# Shaping a nanobody against 2-aminomuconate deaminase

Our target is a bacterial enzyme, 2-aminomuconate deaminase. The site we are looking at combines its N-terminal strand with the ends of nearby helices and their adjoining loops.

Here is the target: MKEYRNPSNVYPPTSYTHQIEITGSERLLVLSGQVGRKEDGSVPEDPIEQLDVALENLLRNLQAANMDAQDIVKLTFYHVGEIDTTRRRELIASRLGGHKPCSTLLFITALANPTLKVEIDAWASSSS

And here is our starting nanobody: EVQLAESGGGLVEPGGSLRLSCAASGRIEGILRMGWGRQAPGKQRELVATINSDGSIRYVDSVKGRFTISRDNAKNTVYLQMNSLKPEDTAVYYCNAFYQVGGDTYRYSWGQGTQVTVSS

Folding the sequences together gives this model.
């Protein structure tokens, strides 16, 4: 069972949830960081397109475990360089179907490969 | 607990229309989001449409322009008008709600589902 909590004495969140408490028998899925690399190995130049590819790879990993976007409990976004924040927010909301898991957003100096501008860590949990 | 009751599923020909409804009942302090997911045989469940209490709406790309979600806050009921139905829309459709159970605590609930079959 999952309980989503935004404590009244902590600033209100916008596009995320402050905490998700998991109790009882649930499967836990831990994912390696997902990057904007397509199945053919190519990496788009545009950071928004890399974000879309990384989210697609994330969703495919969930599918392999019989999970979906609603099972996501934590996301960590690593961005290198500038990205259009409005397009970013709209794309994430679209891919997650409006689901607002716990989230951390970081802008960092570099990822392991200089062509990579986006990486996403994820944790998911399902009662089924 | 919040209970969700779906209705309006059935058999329809390609190009036809159906209207699904889902009523929420039980101890409801506030429903922040209602929506619909669907699961076709042998596939994982996908989110179809959501509507927030502020009226903001999302659709999955495959149904945009064909499906319309709406909400009656007085009745705690969500509707899905499904037009121009295709065989690919055949699935069990599940209602969901994201709701407050305490001052700072929220849960999701899912309904039992209603079958939609699009077939000639």
């Amino acid at each position: 069972m999952k309980e989503y909590r935004n404590p009244s004495n902590v600033y209100p969140p916008t596009s995320y949830t402050h905490q998700i408490e998991i109790t009882g028998s649930e499967r836990l899925l831990v994912l390696s960081g997902q990057v904007g690399r397509k199945e053919d190995g190519s990496v788009p130049e545009d950071p928004i397109e890399q974000l879309d590819v990384a989210l697609e790879n994330l969703l495919r990993n969930l599918q392999a475990a019989n999970m979906d976007a609603q099972d996501i409990v934590k996301l960590t976004f690593y961005h290198v360089g500038e990205i259009d924040t409005t397009r970013r927010r709209e794309l994430i909301a679209s891919r997650l179907g409006g689901h607002k898991p716990c989230s951390t957003l970081l802008f960092i100096t570099a990822l392991a490969n200089p062509t990579l501008k986006v990486e996403i860590d994820a944790w998911a949990s399902s009662s089924s | 607990e919040v209970q969700l009751a779906e209705s309006g599923g059935g058999l329809v020909e390609p190009g036809g229309s159906l209207r699904l409804s889902c009523a929420a009942s039980g101890r409801i302090e506030g429903i922040l989001r209602m929506g619909w997911g669907r699961q076709a045989p042998g596939k994982q469940r996908e989110l179809v449409a959501t509507i927030n209490s502020d009226g903001s709406i999302r659709y999955v790309d495959s149904v945009k322009g064909r499906f319309t979600i709406s909400r009656d806050n007085a009745k705690n009921t969500v509707y899905l008008q499904m037009n121009s139905l295709k065989p690919e829309d055949t699935a069990v459709y599940y209602c969901n709600a994201f709701y407050q159970v305490g001052g700072d605590t929220y849960r999701y609930s899912w309904g039992q589902g209603t079958q939609v079959t699009v077939s000639s």

Every structure and binding effect you will meet is computed, not measured. Residues are numbered sequentially along each chain, without an antibody scheme. Mutations are always in the binder, and each design is built on and compared with the current lead, the best design so far.

## CDR2 and CDR3 at the target surface

We begin with p.Arg58Tyr in CDR2. The starting nanobody has no reliable placement, so we cannot say what the arginine touches. The modelled interaction gets much stronger, and this becomes the current lead. Tyr58 rests against target Ser94 and Gly97, where a helix gives way to a loop. Such small residues leave backbone exposed, which probably suits a flat ring.

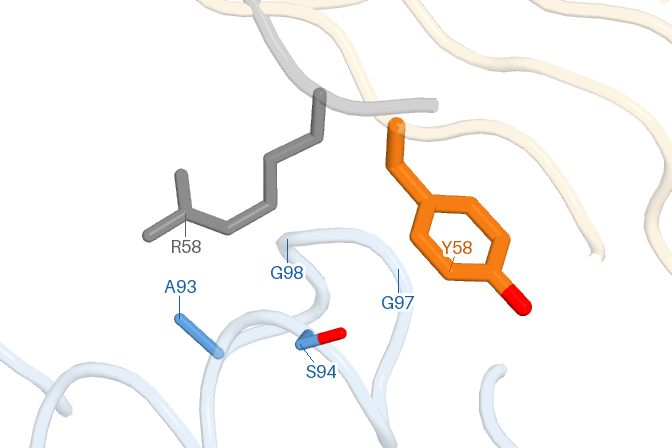
Here is p.Arg58Tyr, old side chain gray and new one orange, with target Ala93, Ser94, Gly97 and Gly98 in blue. Dashes in these pictures mark polar contacts in a single prediction; a bond that most other predictions lack is treated as absent in the text.

Over in CDR3, consider p.Phe98Val + p.Asp104Ser + p.Arg107Lys. Phe98 leans on target Tyr4, and Arg107 forms a salt bridge with target Glu3. Asp104 touches target Arg5 and Pro7 while pairing its backbone with that of Asn6. The combination is expected to hurt badly. No dependable complex emerges, perhaps because several supports along the target's strand change at once.

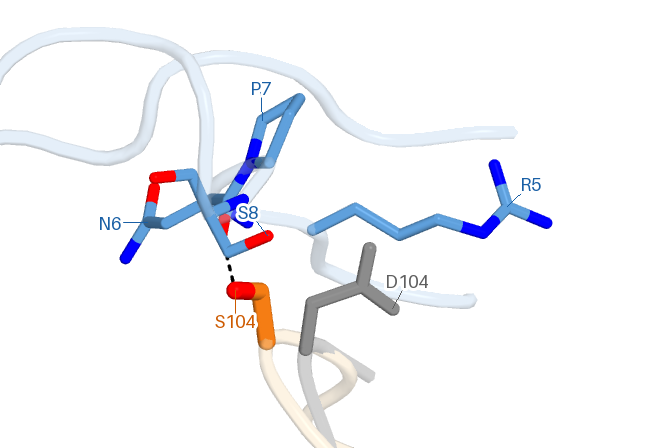
We see p.Asp104Ser beside target Arg5, Asn6, Pro7 and Ser8.

Next comes p.Asn52Met + p.Gly102Thr + p.Tyr108Leu. Asn52 and Gly102 have no lasting partners, while Tyr108 touches target Tyr4, Gln70 and His99 and hydrogen-bonds to that histidine. We get a stronger modelled interaction and carry all three forward. Met52 reaches target Gly98, Leu108 keeps only Gln70, and Thr102 stays free. Binder Arg33 moves its hydrogen bond from the target's Gly98 backbone to Gln70 and settles against His99. Binder Leu47 meets target Asp68, though binder Gln44 and Asn96 lose hydrogen bonds. The gain may come from this repacking as a whole.

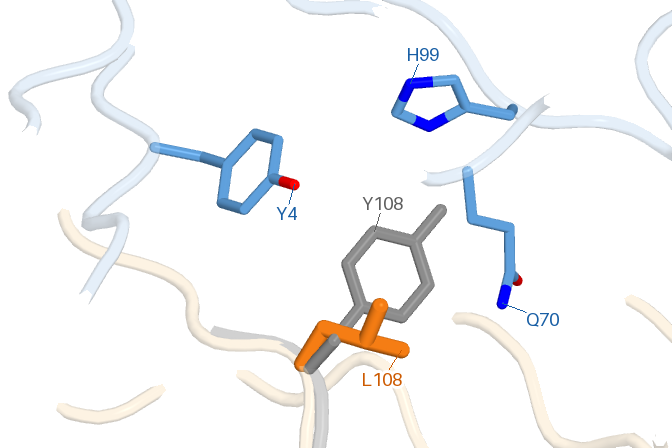
Target Tyr4, Gln70 and His99 appear with p.Tyr108Leu.

Now take p.Tyr58Ile + p.Phe98Thr + p.Leu108His. In the current lead, Tyr58 covers target Ala93, Ser94, Gly97 and Gly98, Phe98 meets target Tyr4, and Leu108 meets target Gln70. The modelled interaction becomes far weaker. Ile58 misses Gly98, Thr98 loses Tyr4, and His108 only grazes Tyr4 and Gln70. Binder Arg33 gains hydrogen bonds, but apparently these cannot make up for the lost packing.

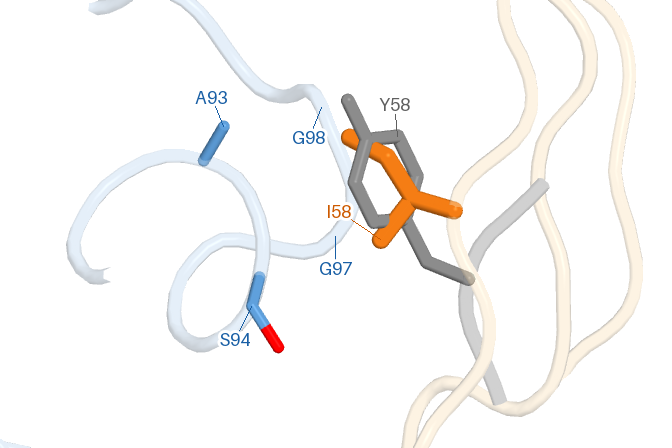
This view shows p.Tyr58Ile with target Ala93, Ser94, Gly97 and Gly98.

## CDR1 and the strand pairing

What about p.Arg33His + p.Asp104Phe + p.Tyr106Arg? Arg33, in CDR1, links target Gln70 and His99. Asp104 and Tyr106 pair their backbones with target Asn6 and Tyr4, and Tyr106 also nestles against Tyr4. These mutations are expected to hurt a great deal. The nanobody no longer has a clear placement. Histidine may be too short to replace arginine, or the strand pairing may be disturbed.

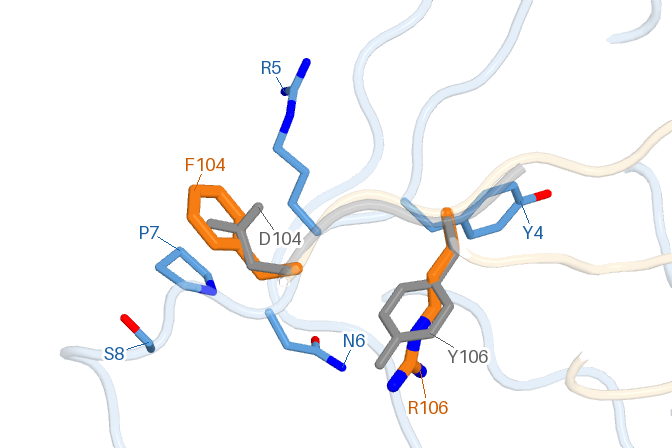
Both p.Asp104Phe and p.Tyr106Arg are drawn with target Tyr4 through Ser8.

In p.Thr50Ser + p.Arg107Asn + p.Leu108Thr, the original residues contact target Gly97, Glu3 and Gln70, respectively. The result is a much weaker modelled interaction, with no trustworthy pose to inspect. Every side chain shrinks and the positive charge facing Glu3 disappears, so both packing and charge attraction plausibly suffer.

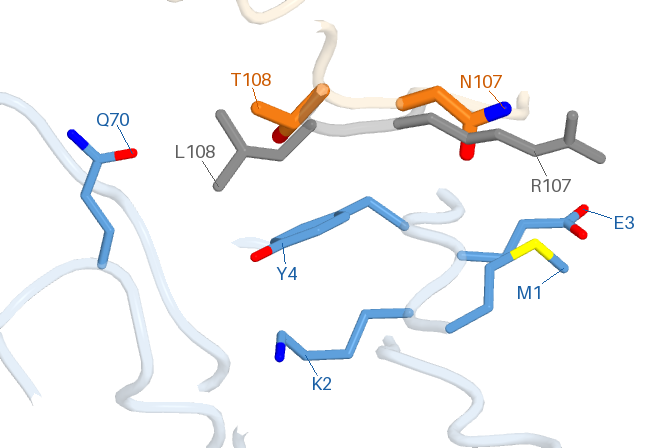
Here are p.Arg107Asn and p.Leu108Thr with target Met1 through Tyr4 and Gln70.

With p.Arg33Ile, we replace the residue that hydrogen-bonds to target Gln70 and lies against His99. This is expected to hurt severely. One mutation is enough to make the whole pose uncertain, which suggests that arginine's reach and hydrogen-bonding tip matter here. Isoleucine offers neither.

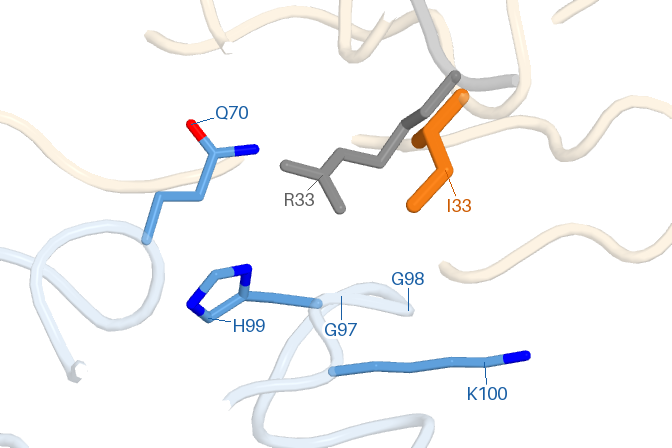
We see p.Arg33Ile with target Gln70 and Gly97 through Lys100.

The design p.Leu32Glu + p.Ile57Ala changes a CDR1 residue and a CDR2 residue, neither in regular contact with the target. The modelled interaction strengthens, giving us a new current lead. Glu32 forms a salt bridge with target Lys100, while Ala57 has no partner. The charge pair is the likeliest explanation, although we cannot separate the two mutations.

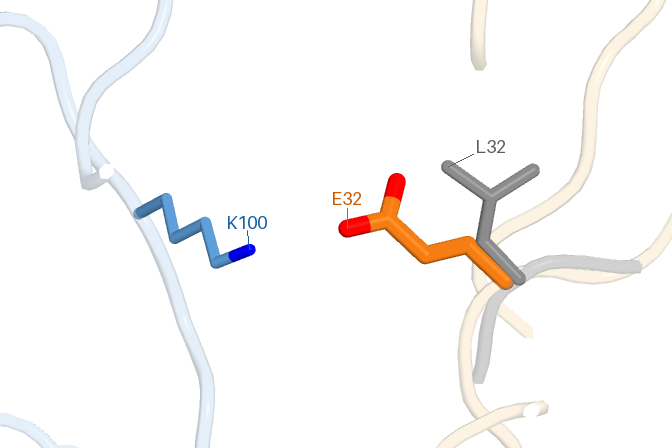
Target Lys100 is shown with p.Leu32Glu.

## The helix end and the surface around target Gln70

Consider p.Arg33His + p.Tyr58Asn. Arg33 engages target Gln70 and His99, and Tyr58 spans the target's helix end around Ala93 and Gly97. Here the modelled interaction weakens sharply. His33 just brushes target His99, and Asn58 scarcely reaches target Gly98. Both replacements seem too small for the job.

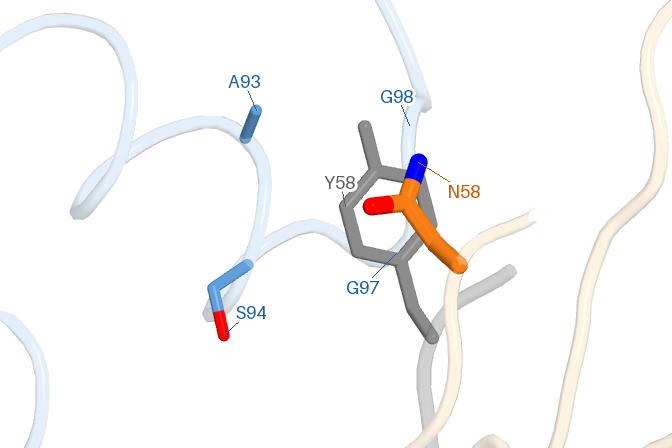
This is p.Tyr58Asn beside target Ala93, Ser94, Gly97 and Gly98.

With p.Tyr58Phe + p.Leu108Val, we remove the hydroxyl from the ring at that helix end and shorten the residue touching target Gln70. The pair is expected to hurt. Phe58 keeps the tyrosine's partners, but Val108 shifts to target Tyr4, and binder Arg33 loses its hydrogen bond to Gln70. That points toward position 108, without excluding a role for the hydroxyl.

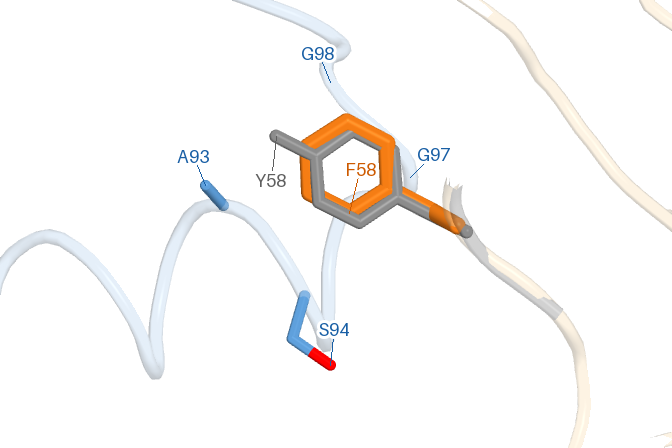
Target Ala93, Ser94, Gly97 and Gly98 accompany p.Tyr58Phe.

Turn to p.Asn96Trp + p.Arg107Gly. Asn96 only skims target Gln70, while Arg107 holds its salt bridge to target Glu3. The modelled interaction gets far weaker. Trp96 does press against Gln70, but binder Arg33 loses its hydrogen bond there, and Gly107 manages only a faint contact with target Tyr4. The added packing seems a poor trade for those polar contacts.

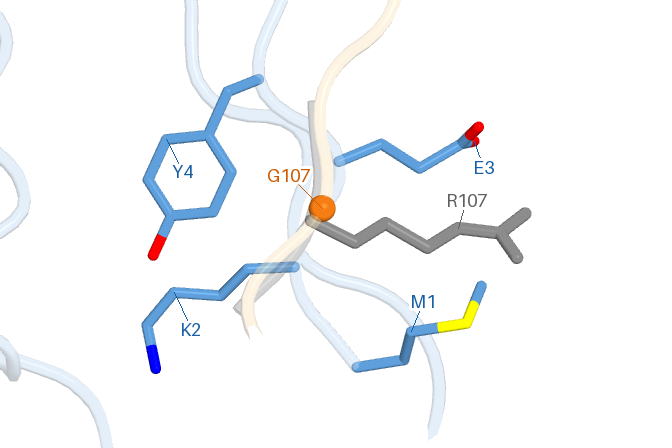
We see p.Arg107Gly with target Met1, Lys2, Glu3 and Tyr4.

The design p.Met52Asn + p.Tyr58Arg + p.Leu108Tyr restores starting residues where the current lead touches target Gly98, the helix end and Gln70. A weaker modelled interaction follows. Tyr108 regains its hydrogen bond to target His99, but Asn52 lets go and Arg58 keeps only target Ala93. Binder Glu32 loses its salt bridge, and binder Arg33 swings back to the target's Gly98 backbone. Together, these losses probably outweigh the recovered bonds.

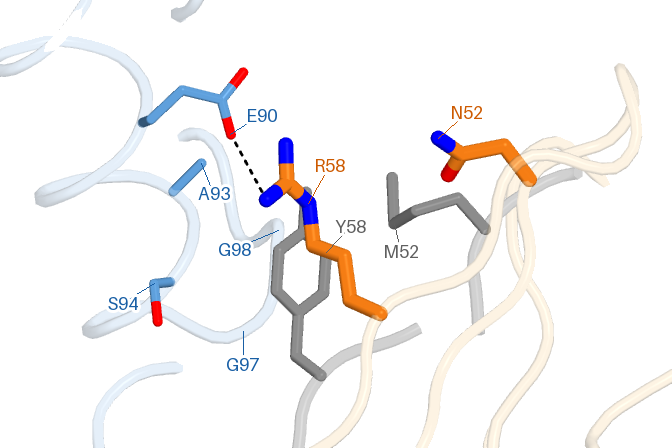
Both p.Tyr58Arg and p.Met52Asn appear with target Glu90, Ala93, Ser94, Gly97 and Gly98.

Now p.Tyr58Arg + p.Tyr106Thr replaces the ring at the helix end and the residue whose backbone pairs with target Tyr4. Together they are expected to hurt greatly. The complex is too uncertain for us to read contacts, but we may be loosening CDR2 and CDR3 at the same time.

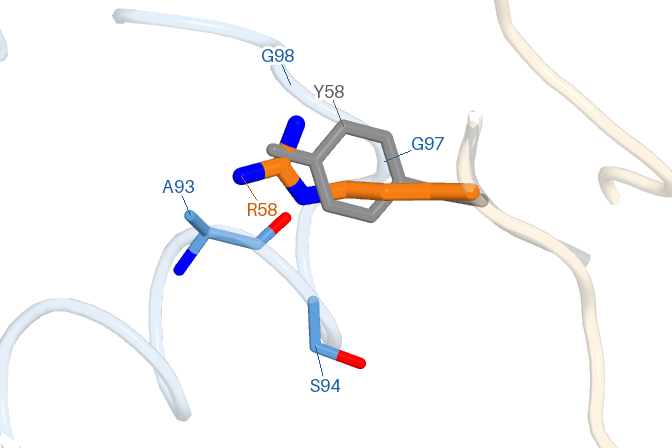
This view places p.Tyr58Arg with target Ala93, Ser94, Gly97 and Gly98.

## The rim and the length of CDR3

In p.Glu29Leu + p.Ser56Thr + p.Gly103Glu, we change one residue in each CDR, none with a persistent target partner. The combination is expected to help, and it becomes the current lead. The new residues make no lasting contacts either, so the contacts do not explain this gain.

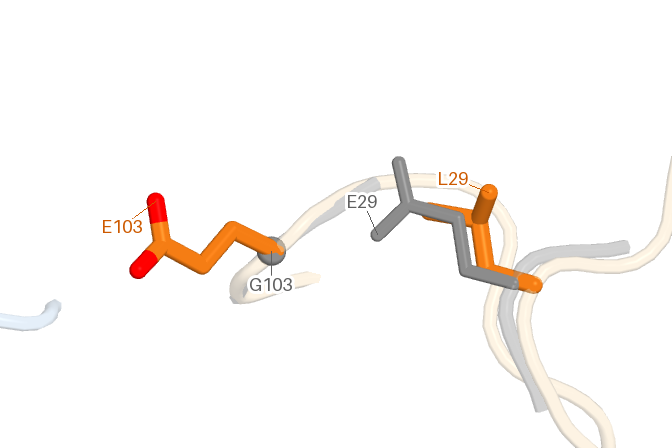
Here are p.Gly103Glu and p.Glu29Leu, with no target residue near enough to draw.

At the base of CDR3, p.Asn96Arg replaces a side chain in light contact with target Gln70. The modelled interaction weakens. Arg96 gains a salt bridge to target Asp68, and the framework gains hydrogen bonds to target Asn66, yet binder Arg33 loses its bond to Gln70. We saw that same loss with Trp96, so a large residue here may interfere with Arg33.

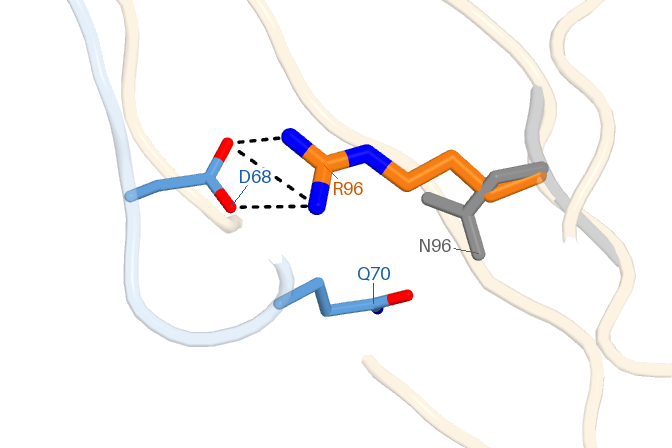
Target Asp68 and Gln70 are drawn with p.Asn96Arg.

Next is p.Tyr58Arg + p.Asp104Ser + p.Leu108Tyr, at positions touching the target's helix end, Asn6 backbone and Gln70. This gives a much weaker modelled interaction. Ser104 and Tyr108 preserve those contacts, while Arg58 loses target Ser94 and Gly98. The missing ring at 58 is the natural suspect, though this design does not isolate it.

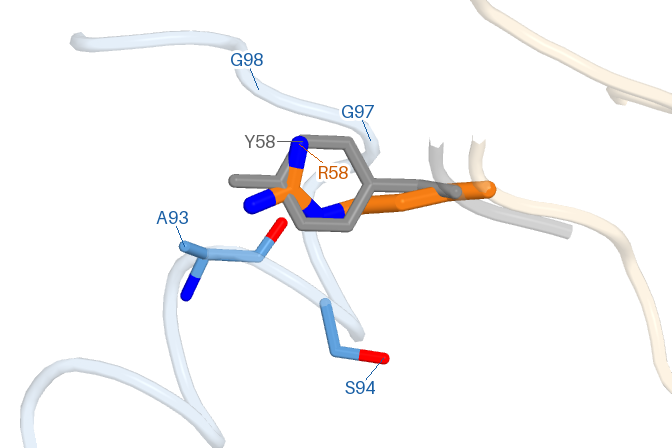
We see p.Tyr58Arg alongside target Ala93, Ser94, Gly97 and Gly98.

With p.Asp104Gly, we remove the side chain from the residue paired with target Asn6. The modelled interaction is essentially unchanged, and the current lead stays. Gly104 keeps the hydrogen bond, although binder Thr105 slips off target Glu3. Position 104 appears to work mainly through its backbone.

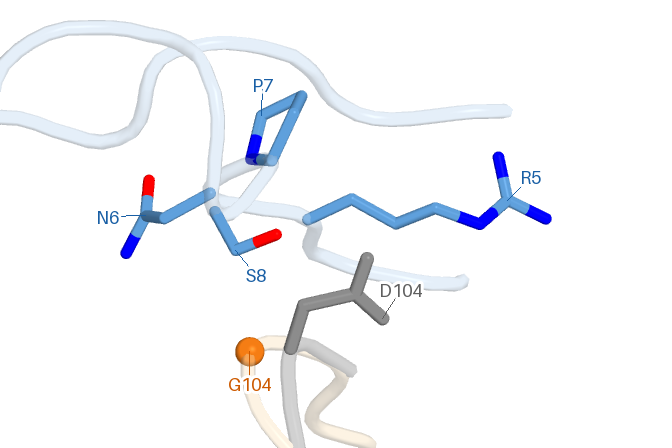
This is p.Asp104Gly with target Arg5, Asn6, Pro7 and Ser8.

## The interface as a whole

The best design overall carries p.Glu29Leu + p.Leu32Glu + p.Asn52Met + p.Ser56Thr + p.Ile57Ala + p.Arg58Tyr + p.Gly102Thr + p.Gly103Glu + p.Tyr108Leu. Its modelled interaction is far stronger than at the start, and its interface is confidently predicted.

Here is its sequence: EVQLAESGGGLVEPGGSLRLSCAASGRILGIERMGWGRQAPGKQRELVATIMSDGTAYYVDSVKGRFTISRDNAKNTVYLQMNSLKPEDTAVYYCNAFYQVTEDTYRLSWGQGTQVTVSS

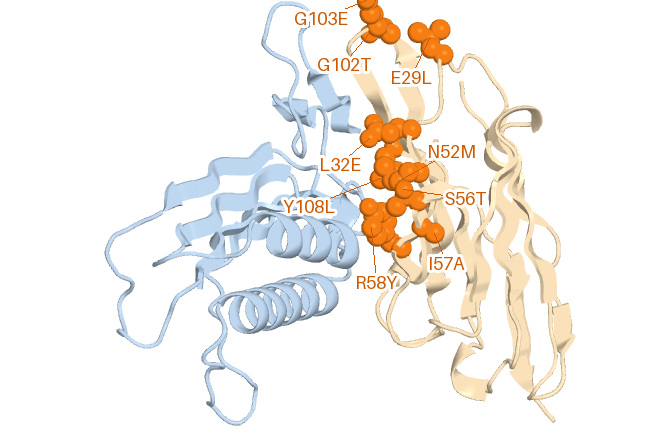
The whole complex shows the target in pale blue and the binder in pale orange, with side chains that differ from the start as orange spheres.

So what does this target want? The predictions most clearly favor tyrosine at binder position 58, over the small residues at the helix end, and arginine at 33, reaching target Gln70 and His99. Single mutations support both.

With less direct evidence, they favor binder Glu32 opposite target Lys100 and binder Arg107 opposite target Glu3. They also favor hydrophobic Met52, Phe98 and Leu108 on the binder, against target Gly98, Tyr4 and Gln70, respectively. In the favored pose, binder positions 104 and 106 pair their backbones with the target's strand, and framework Arg45 forms salt bridges with target Asp68 and Asp71.

As for what to avoid, the predictions argue against shrinking the packing residues, giving up those charge pairs, or adding bulk at binder position 96, where even a new salt bridge comes with a weaker modelled interaction.